Antibody variants against a bacterial UPF0033 domain protein

A glutamate on a short loop of the target, a bacterial UPF0033 domain-containing protein, met the starting antibody Fv with both its side chain and its backbone. Around it lay more acidic residues, a glycine-bearing loop and a helix beginning with adjacent prolines. Every structure and effect on binding described here was predicted by computation, and none was measured.

Target sequence: MADITIDVCGEVCPVPVMKTDEALSTMKTGQTLEVIVDYPPSKENVQRLATFRGNKIVEVKEEGEIIKILIEKA

Starting Fv: VH: QVQLVQSGAEVKKPGASVKVSCKAFGYTLVRARIHWVRQAPGQGLEWVGWINELNGETRYAQKFQGRVTMTRDTSISTAYMELSRLRSDDTAVYYCARVILESKKPKISWGQGTMVTVSS VL: DIQMTQSPSSVSASVGDRVTIACQASQYIDNYLNWYQQRPGKAPQLLIYKASNLASGVPSRFSGSGSGTDFTLTINSLQPEDFATYYCQQYYVYPETFGGGTKLEIK

This is the structural model for those sequences.
């Protein structure tokens, strides 16, 4: 279970990336963030933002149109 | 397993509005969207938009923005699409389709279609 | 908007034939592409999802391939019930858009 979960389904660019960045900025090293999206471009864009900030992508799961991205704060 | 039944055919004059209903039977409360897709006679398919069954959030194709309103009434498992300021090129069969978001295999149920004819 | 171009617009074929239908997106759509079959007077039915996966109950003579911008639907050994119109659809970005359709007719 992630330490923080944000559900950004229904949102399109740039909202999922912006909310991911906001959440990561409040987190401590080693904490996990789960980002839930359903807009396909967000799958890559959220990962791109997170890795640009130095964080680790732990897991990406797709269940139908729902995409869950697990990020570990560096 | 969900069956979608749409309201009957409509004949409208230019400038009027039409409201098409889409009632779900065998309904299961899950994260799903009701999409609306239209097809002019002899033509292909065109996406109008969707409404989220649970929270009522909507997304419309830009060409319909300002003329289309999608709503739902969860107490009777019914979604609605209203199109205003009708013109002759809105003549089409309007389909609803229910898409479950959190299914490993997509489950898409289609209504039977509603013919909307706009003529002067 | 992403334009979806299908080819051919129609094809005439015989039972037992192999038919290939192409769909090209004007922009990158990864594999977020569905194929639908529509019989006259009926709603479309999902055939292939995410470019290459068979929908439930769809015979194995149907297959899909492609990613990015170029996609193909193949029907092996046509059956009488396969004579219908086929549409590709992208759902990568809004608005979701369909190809113009390919009408498959009996020769």
């Amino acid at each position: 279970m992630a330490d923080i979960t944000i559900d950004v389904c229904g949102e399109v660019c740039p909202v999922p990336v912006m909310k991911t960045d906001e959440a990561l900025s409040t987190m401590k090293t080693g904490q996990t963030l789960e980002v839930i999206v359903d807009y396909p471009p967000s799958k890559e864009n959220v990962q791109r933002l997170a890795t640009f900030r130095g964080n680790k992508i732990v897991e990406v799961k797709e269940e139908g149109e729902i995409i869950k991205i697990l990020i570990e704060k560096a | 397993q969900v069956q979608l039944v749409q309201s009957g055919a409509e004949v409208k004059k230019p400038g009027a509005s039409v409201k098409v209903s889409c009632k779900a039977f065998g309904y299961t409360l899950v994260r799903a969207r009701i999409h609306w897709v239209r097809q002019a006679p002899g033509q292909g398919l065109e996406w109008v938009g969707w409404i989220n069954e649970l929270n009522g959030e909507t997304r419309y194709a830009q060409k319909f923005q300002g003329r289309v309103t999608m709503t739902r009434d969860t107490s009777i498992s019914t979604a609605y699409m209203e199109l205003s300021r009708l013109r002759s090129d809105d003549t089409a069969v309007y389909y609803c389709a229910r898409v479950i978001l959190e299914s490993k295999k997509p489950k898409i149920s289609w209504g039977q279609g509603t013919m909307v004819t706009v003529s002067s | 908007d992403i334009q979806m171009t299908q080819s051919p617009s129609s094809v005439s074929a015989s039972v037992g034939d192999r038919v290939t239908i192409a769909c090209q997106a004007s922009q990158y759509i990864d594999n977020y592409l569905n194929w639908y079959q529509q019989r006259p007077g009926k709603a479309p039915q999902l055939l292939i999802y995410k470019a290459s996966n068979l929908a439930s109950g769809v015979p194995s003579r149907f297959s899909g391939s492609g990613s990015g911008t170029d996609f193909t639907l193949t029907i092996n050994s046509l059956q009488p019930e396969d004579f219908a119109t086929y549409y590709c659809q992208q759902y990568y970005v809004y608005p979701e858009t369909f190809g113009g359709g390919t009408k498959l007719e009996i020769k």

Numbering is sequential along each chain. Antibody residues are marked VH or VL, and the glutamate is target E65. Each mutant was made from, and compared with, the best design so far, called the template.

The first mutant was VH R33->Y, in CDR-H1, where the arginine formed salt bridges with target D38 and E65. It was a far poorer predicted binder, and the template stayed. No reliable pose emerged, so the tyrosine's contacts are unknown, but removing the positive charge probably left this acidic patch without a partner.

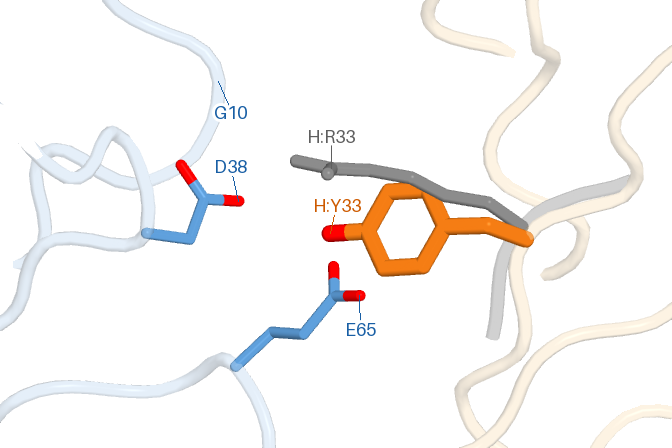
VH R33->Y overlaid on the template's pose near target G10, D38 and E65, with the old side chain gray, the new one orange and target residues blue. Throughout, dashed lines are the polar contacts of just the one model drawn; only those that persist from model to model count as bonds in the text.

VH R59->S shortened a CDR-H2 arginine that hydrogen-bonded to the backbone of target G10. The change was predicted to weaken binding. Serine made no lasting contact, and VH E57 also stopped resting against G10. Serine was presumably too short to reach the loop.

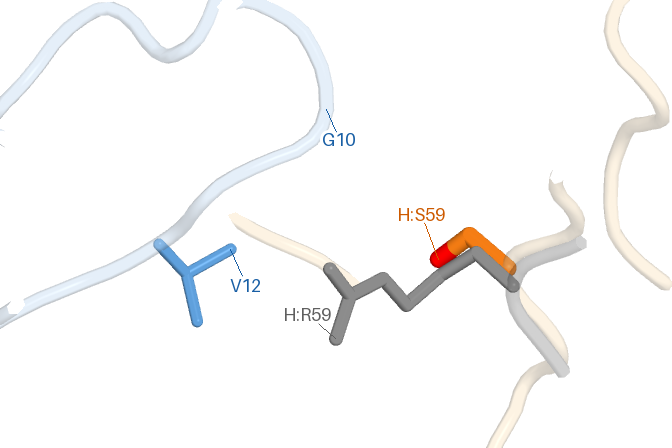
VH R59->S with target G10 and V12.

In CDR-L3, VL Y92->W enlarged a ring that lay against target P40 and P41 at the start of the helix. This was computed to be unfavorable. Tryptophan touched the same prolines, so the contacts offer no explanation, though its bulk may have fitted less comfortably.

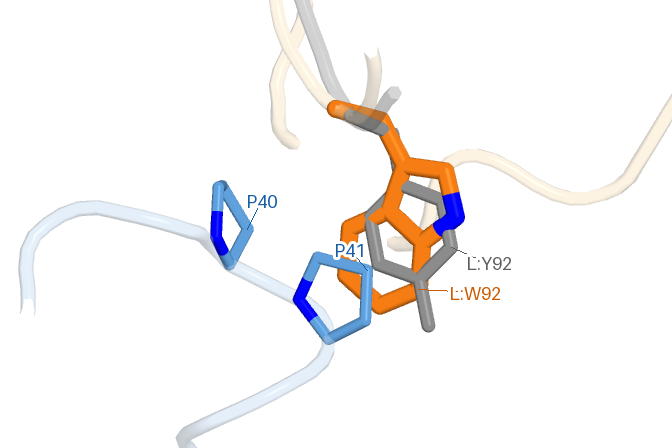
VL Y92->W with target P40 and P41.

VH R59->G removed altogether the side chain that bonded to the target G10 backbone. The result was a poorer predicted binder. Like serine, glycine had no stable contact with the target, which suggests that arginine's reach and hydrogen bond mattered.

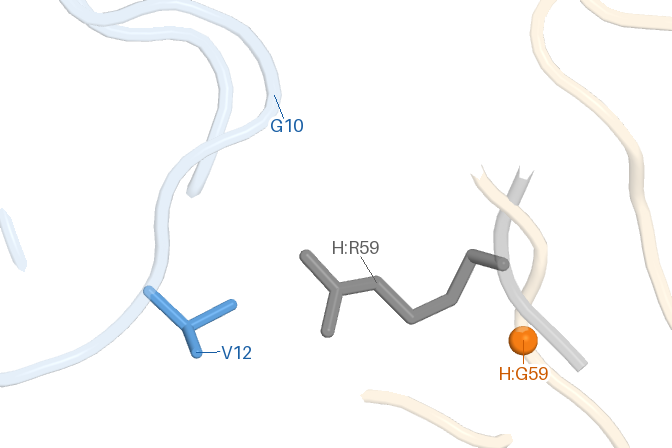
VH R59->G beside target G10 and V12.

VH L101->N altered a CDR-H3 leucine that nestled against target E65 and I66 and shared a backbone hydrogen bond with E65. It was predicted to weaken binding greatly, and the mutant could not be placed on the target with confidence. Asparagine is close to leucine in size but polar, and may have been a poor neighbor for the nonpolar I66.

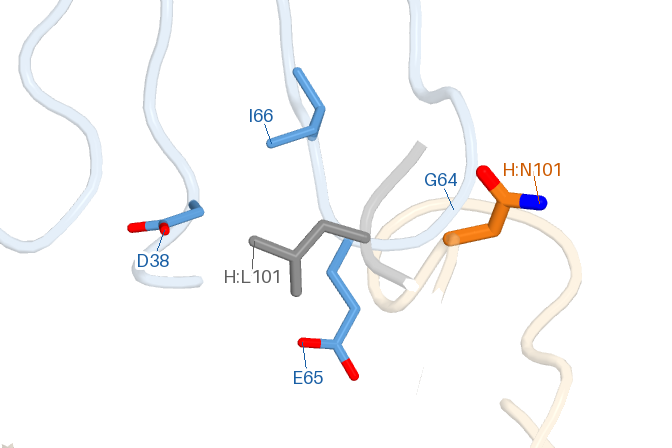
VH L101->N overlaid on the template's pose, with target D38, G64, E65 and I66.

VH R31->P replaced the CDR-H1 arginine that paired with target D7. Predicted binding was about the same, and the template was kept. Proline made no persistent contact, VH R33 lost its salt bridge to target E65, VH E57 left target G10, and VH E102 came near the like-charged target E63. The contacts do not explain why this cost so little, but the D7 pairing appeared dispensable.

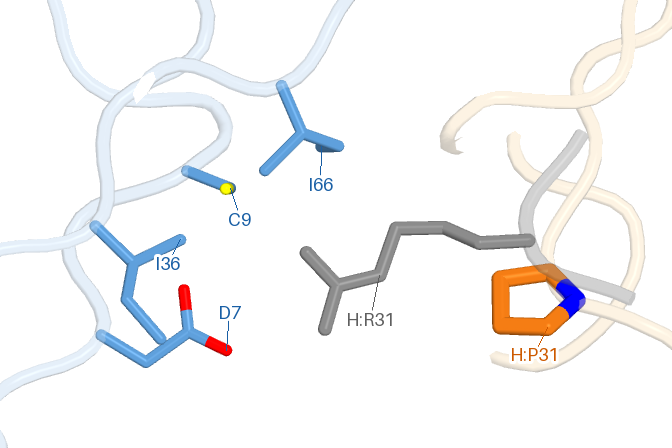
VH R31->P with target D7, C9, I36 and I66.

VH W50->M exchanged a CDR-H2 tryptophan that had no consistent contact with the target. The change was computed to be neutral and was not adopted. Methionine did not engage the target either. VH R59 gained packing against target V12 while VH E57 lost it against target G10, shifts that may have offset each other.

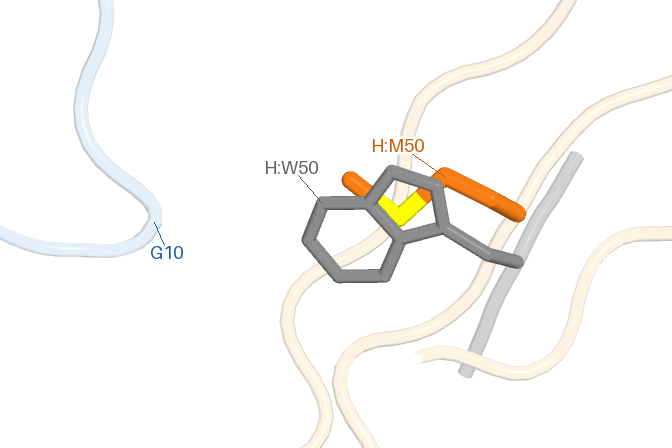
VH W50->M near target G10.

In CDR-H3, VH S103->A changed a serine whose backbone hydrogen-bonded to that of target G64. Predicted binding hardly moved, so the serine stayed. Alanine did not hold the contact, and VH L101 lost its contacts with target E65 and I66. Meanwhile VH R33 settled against target D38 and E65, and VH H35 hydrogen-bonded to E65, perhaps in compensation.

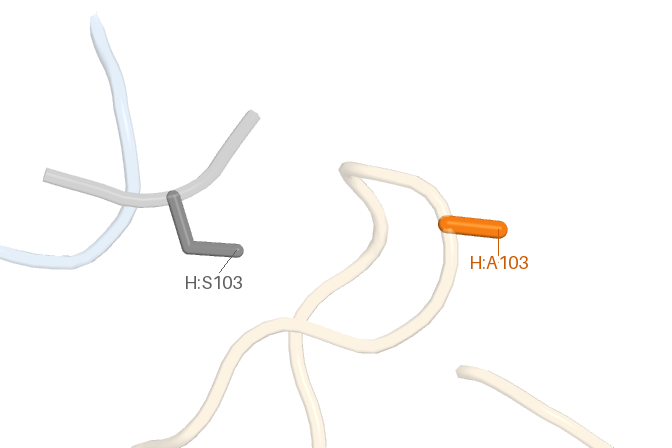
VH S103->A, with the template overlaid on the mutant's pose and no target residue near enough to draw.

VL Y92->L put a branched aliphatic side chain in place of the ring covering target P40 and P41. This was computed to be strongly unfavorable, and it gave no trustworthy pose. Together with the tryptophan mutant, it suggests that the prolines preferred a flat aromatic face of about tyrosine's size.

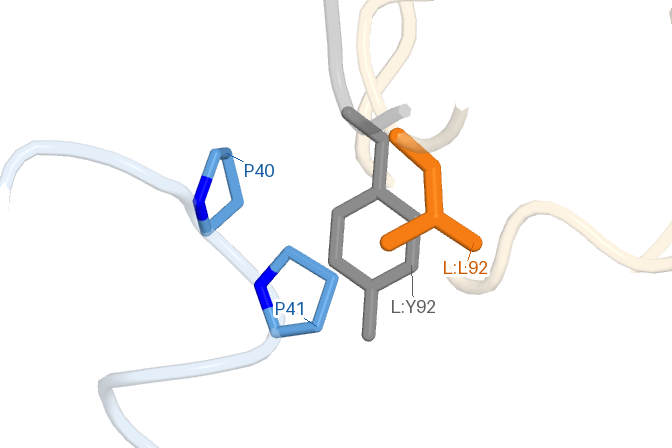
VL Y92->L with target P40 and P41.

VH E57->Q turned the CDR-H2 glutamate resting on target G10 into its amide. The change was predicted to strengthen binding, and this mutant became the template. Glutamine still lay against G10, while VH R31 picked up target I66 and VL V93 slipped off target P41. The likely benefit was shedding a negative charge near an acidic target while keeping the side chain's shape.

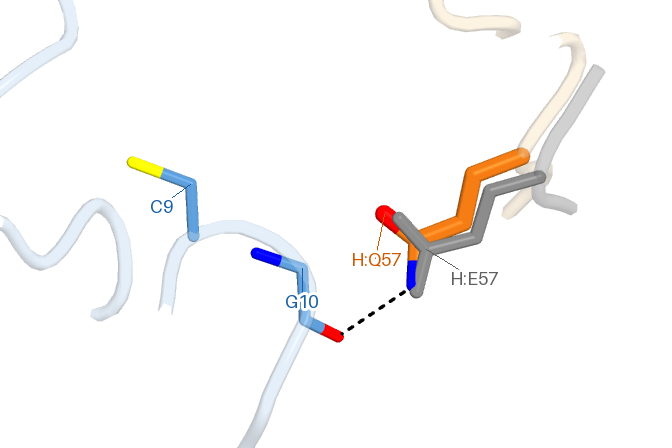
VH E57->Q with target C9 and G10.

VH Q57->R then placed a positive charge at that same contact with target G10. It was a poorer predicted binder, so glutamine remained. Arginine kept the packing, hydrogen-bonded to the G10 backbone and formed a salt bridge with target E11, although VH R31 lost target I66. These contacts do not account for the decline. One possibility is repulsion from the nearby VH R59.

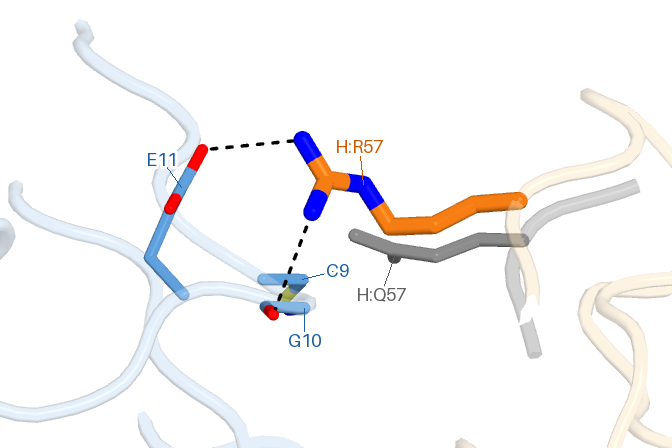
VH Q57->R with target C9, G10 and E11.

VL Y91->R replaced a CDR-L3 tyrosine that only grazed target P40. It was computed to be favorable and was carried forward alongside VH Q57. The arginine formed a salt bridge with target E65, which VH R33 gave up. VL D30 also paired with target K43, and VH R31 left target I66. A position that had contributed little probably now gave E65 a better-placed partner.

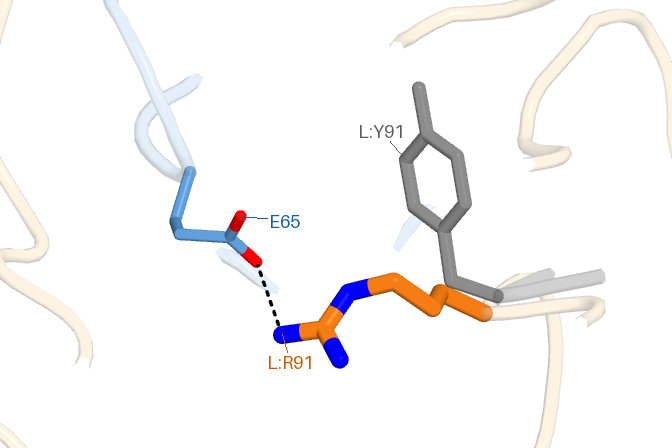
VL Y91->R with target E65.

In CDR-L1, VL D30->E lengthened the aspartate that paired with target K43 but sat close to the acidic target E44. Predicted binding was essentially unchanged, and the template stood. Glutamate kept the salt bridge and lay near target E62 instead, apparently trading one repulsion for another.

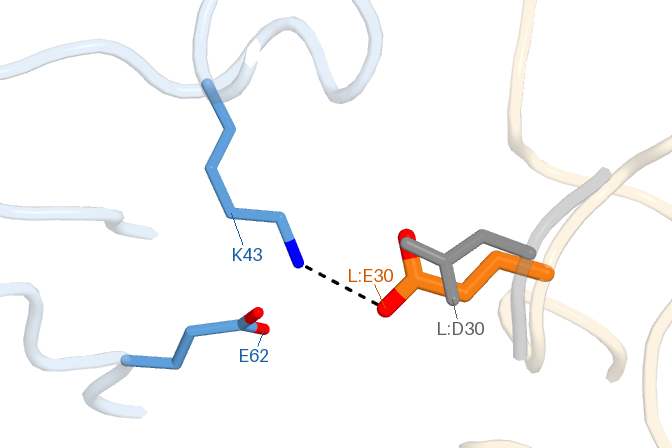
VL D30->E with target K43 and E62.

VL Y94->L swapped out the CDR-L3 ring that lay across target V12 and Y39. The mutant was a much poorer predicted binder. Leucine held Y39 but lost V12, and a new salt bridge from VH R59 to target E11 did not make up the difference. Spanning the two target loops seemed to require the larger side chain.

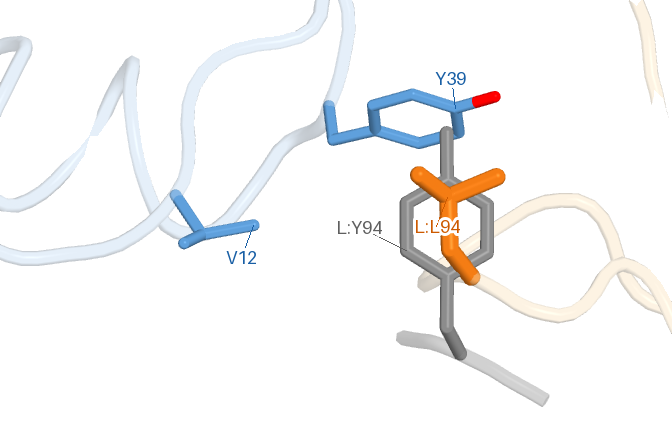
VL Y94->L with target V12 and Y39.

VH R33->Y was made again, now in a template with VH Q57 and VL R91, where VH R33 paired only with target D38. Here it was predicted to strengthen binding, and it joined the template. Tyrosine leaned on D38 and hydrogen-bonded to it and to the target G10 backbone. The likeliest reason for the reversal is that VL R91 had taken over target E65, freeing this position, although a role for VH Q57 cannot be excluded.

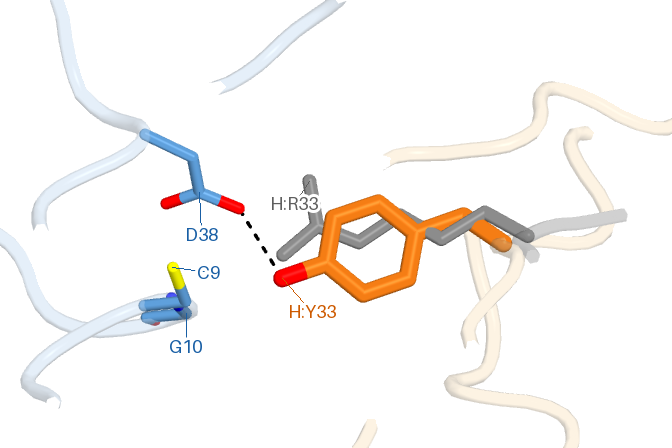
VH R33->Y with target C9, G10 and D38.

VL V93->N put a polar amide in place of the CDR-L3 valine that rested against target Y39 and P41. The change was computed to be about neutral, so the template kept its valine. Asparagine stayed against Y39 and hydrogen-bonded to it but no longer touched P41, and the new bond may have roughly balanced the lost packing.

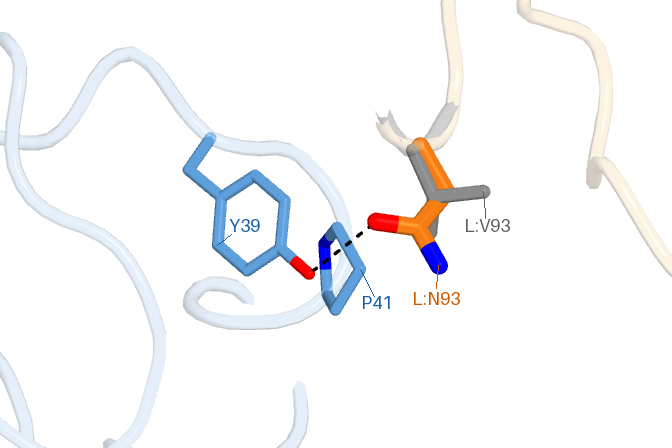
VL V93->N with target Y39 and P41.

VL R91->H replaced the arginine paired with target E65. The change was computed to be unfavorable and was dropped. Histidine only brushed target P40 and E65, and VL Y32 lost its hydrogen bond to target K43. Being mostly uncharged, histidine probably could no more satisfy E65 than the original tyrosine could.

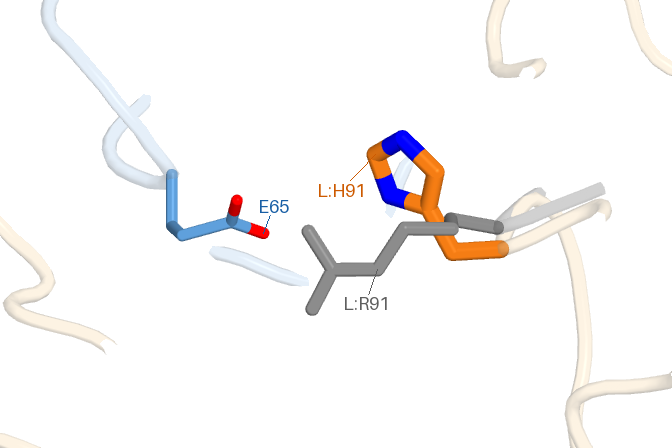
VL R91->H with target E65.

The best design overall carried VH R33->Y/E57->Q and VL Y91->R. It was a far better predicted binder than the start, with a confidently modelled interface.

Final Fv: VH: QVQLVQSGAEVKKPGASVKVSCKAFGYTLVRAYIHWVRQAPGQGLEWVGWINELNGQTRYAQKFQGRVTMTRDTSISTAYMELSRLRSDDTAVYYCARVILESKKPKISWGQGTMVTVSS VL: DIQMTQSPSSVSASVGDRVTIACQASQYIDNYLNWYQQRPGKAPQLLIYKASNLASGVPSRFSGSGSGTDFTLTINSLQPEDFATYYCQQRYVYPETFGGGTKLEIK

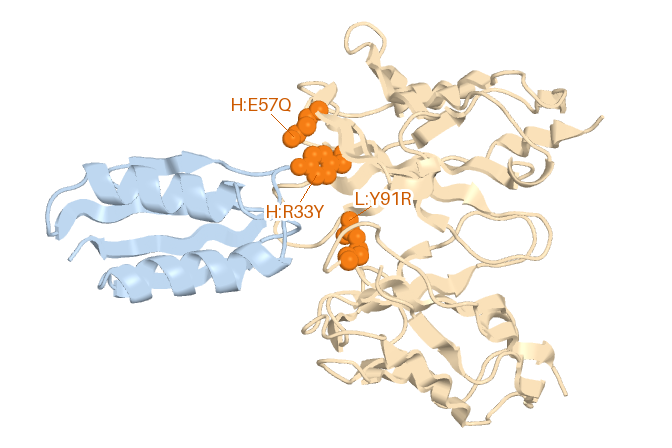
The final complex, with the target pale blue, the Fv pale orange and the side chains that differ from the start as orange spheres.

Against this target, the predictions favor a positive partner for E65, best supplied by arginine at VL 91. With that in place, they favor tyrosine at VH 33 against target D38. Along the target G10 loop they prefer neutral glutamine at VH 57 and the long arginine at VH 59. They also favor tyrosines at VL 92, over the target's prolines, and at VL 94, across target V12 and Y39, with leucine at VH 101 beside target I66. VH 31, 50 and 103 and VL 30 and 93 tolerated the changes tried.

The predictions argue against leucine in place of those VL tyrosines, tryptophan at VL 92, asparagine at VH 101, a short residue at VH 59, either charge at VH 57, and any combination that leaves target E65 without a positive neighbor.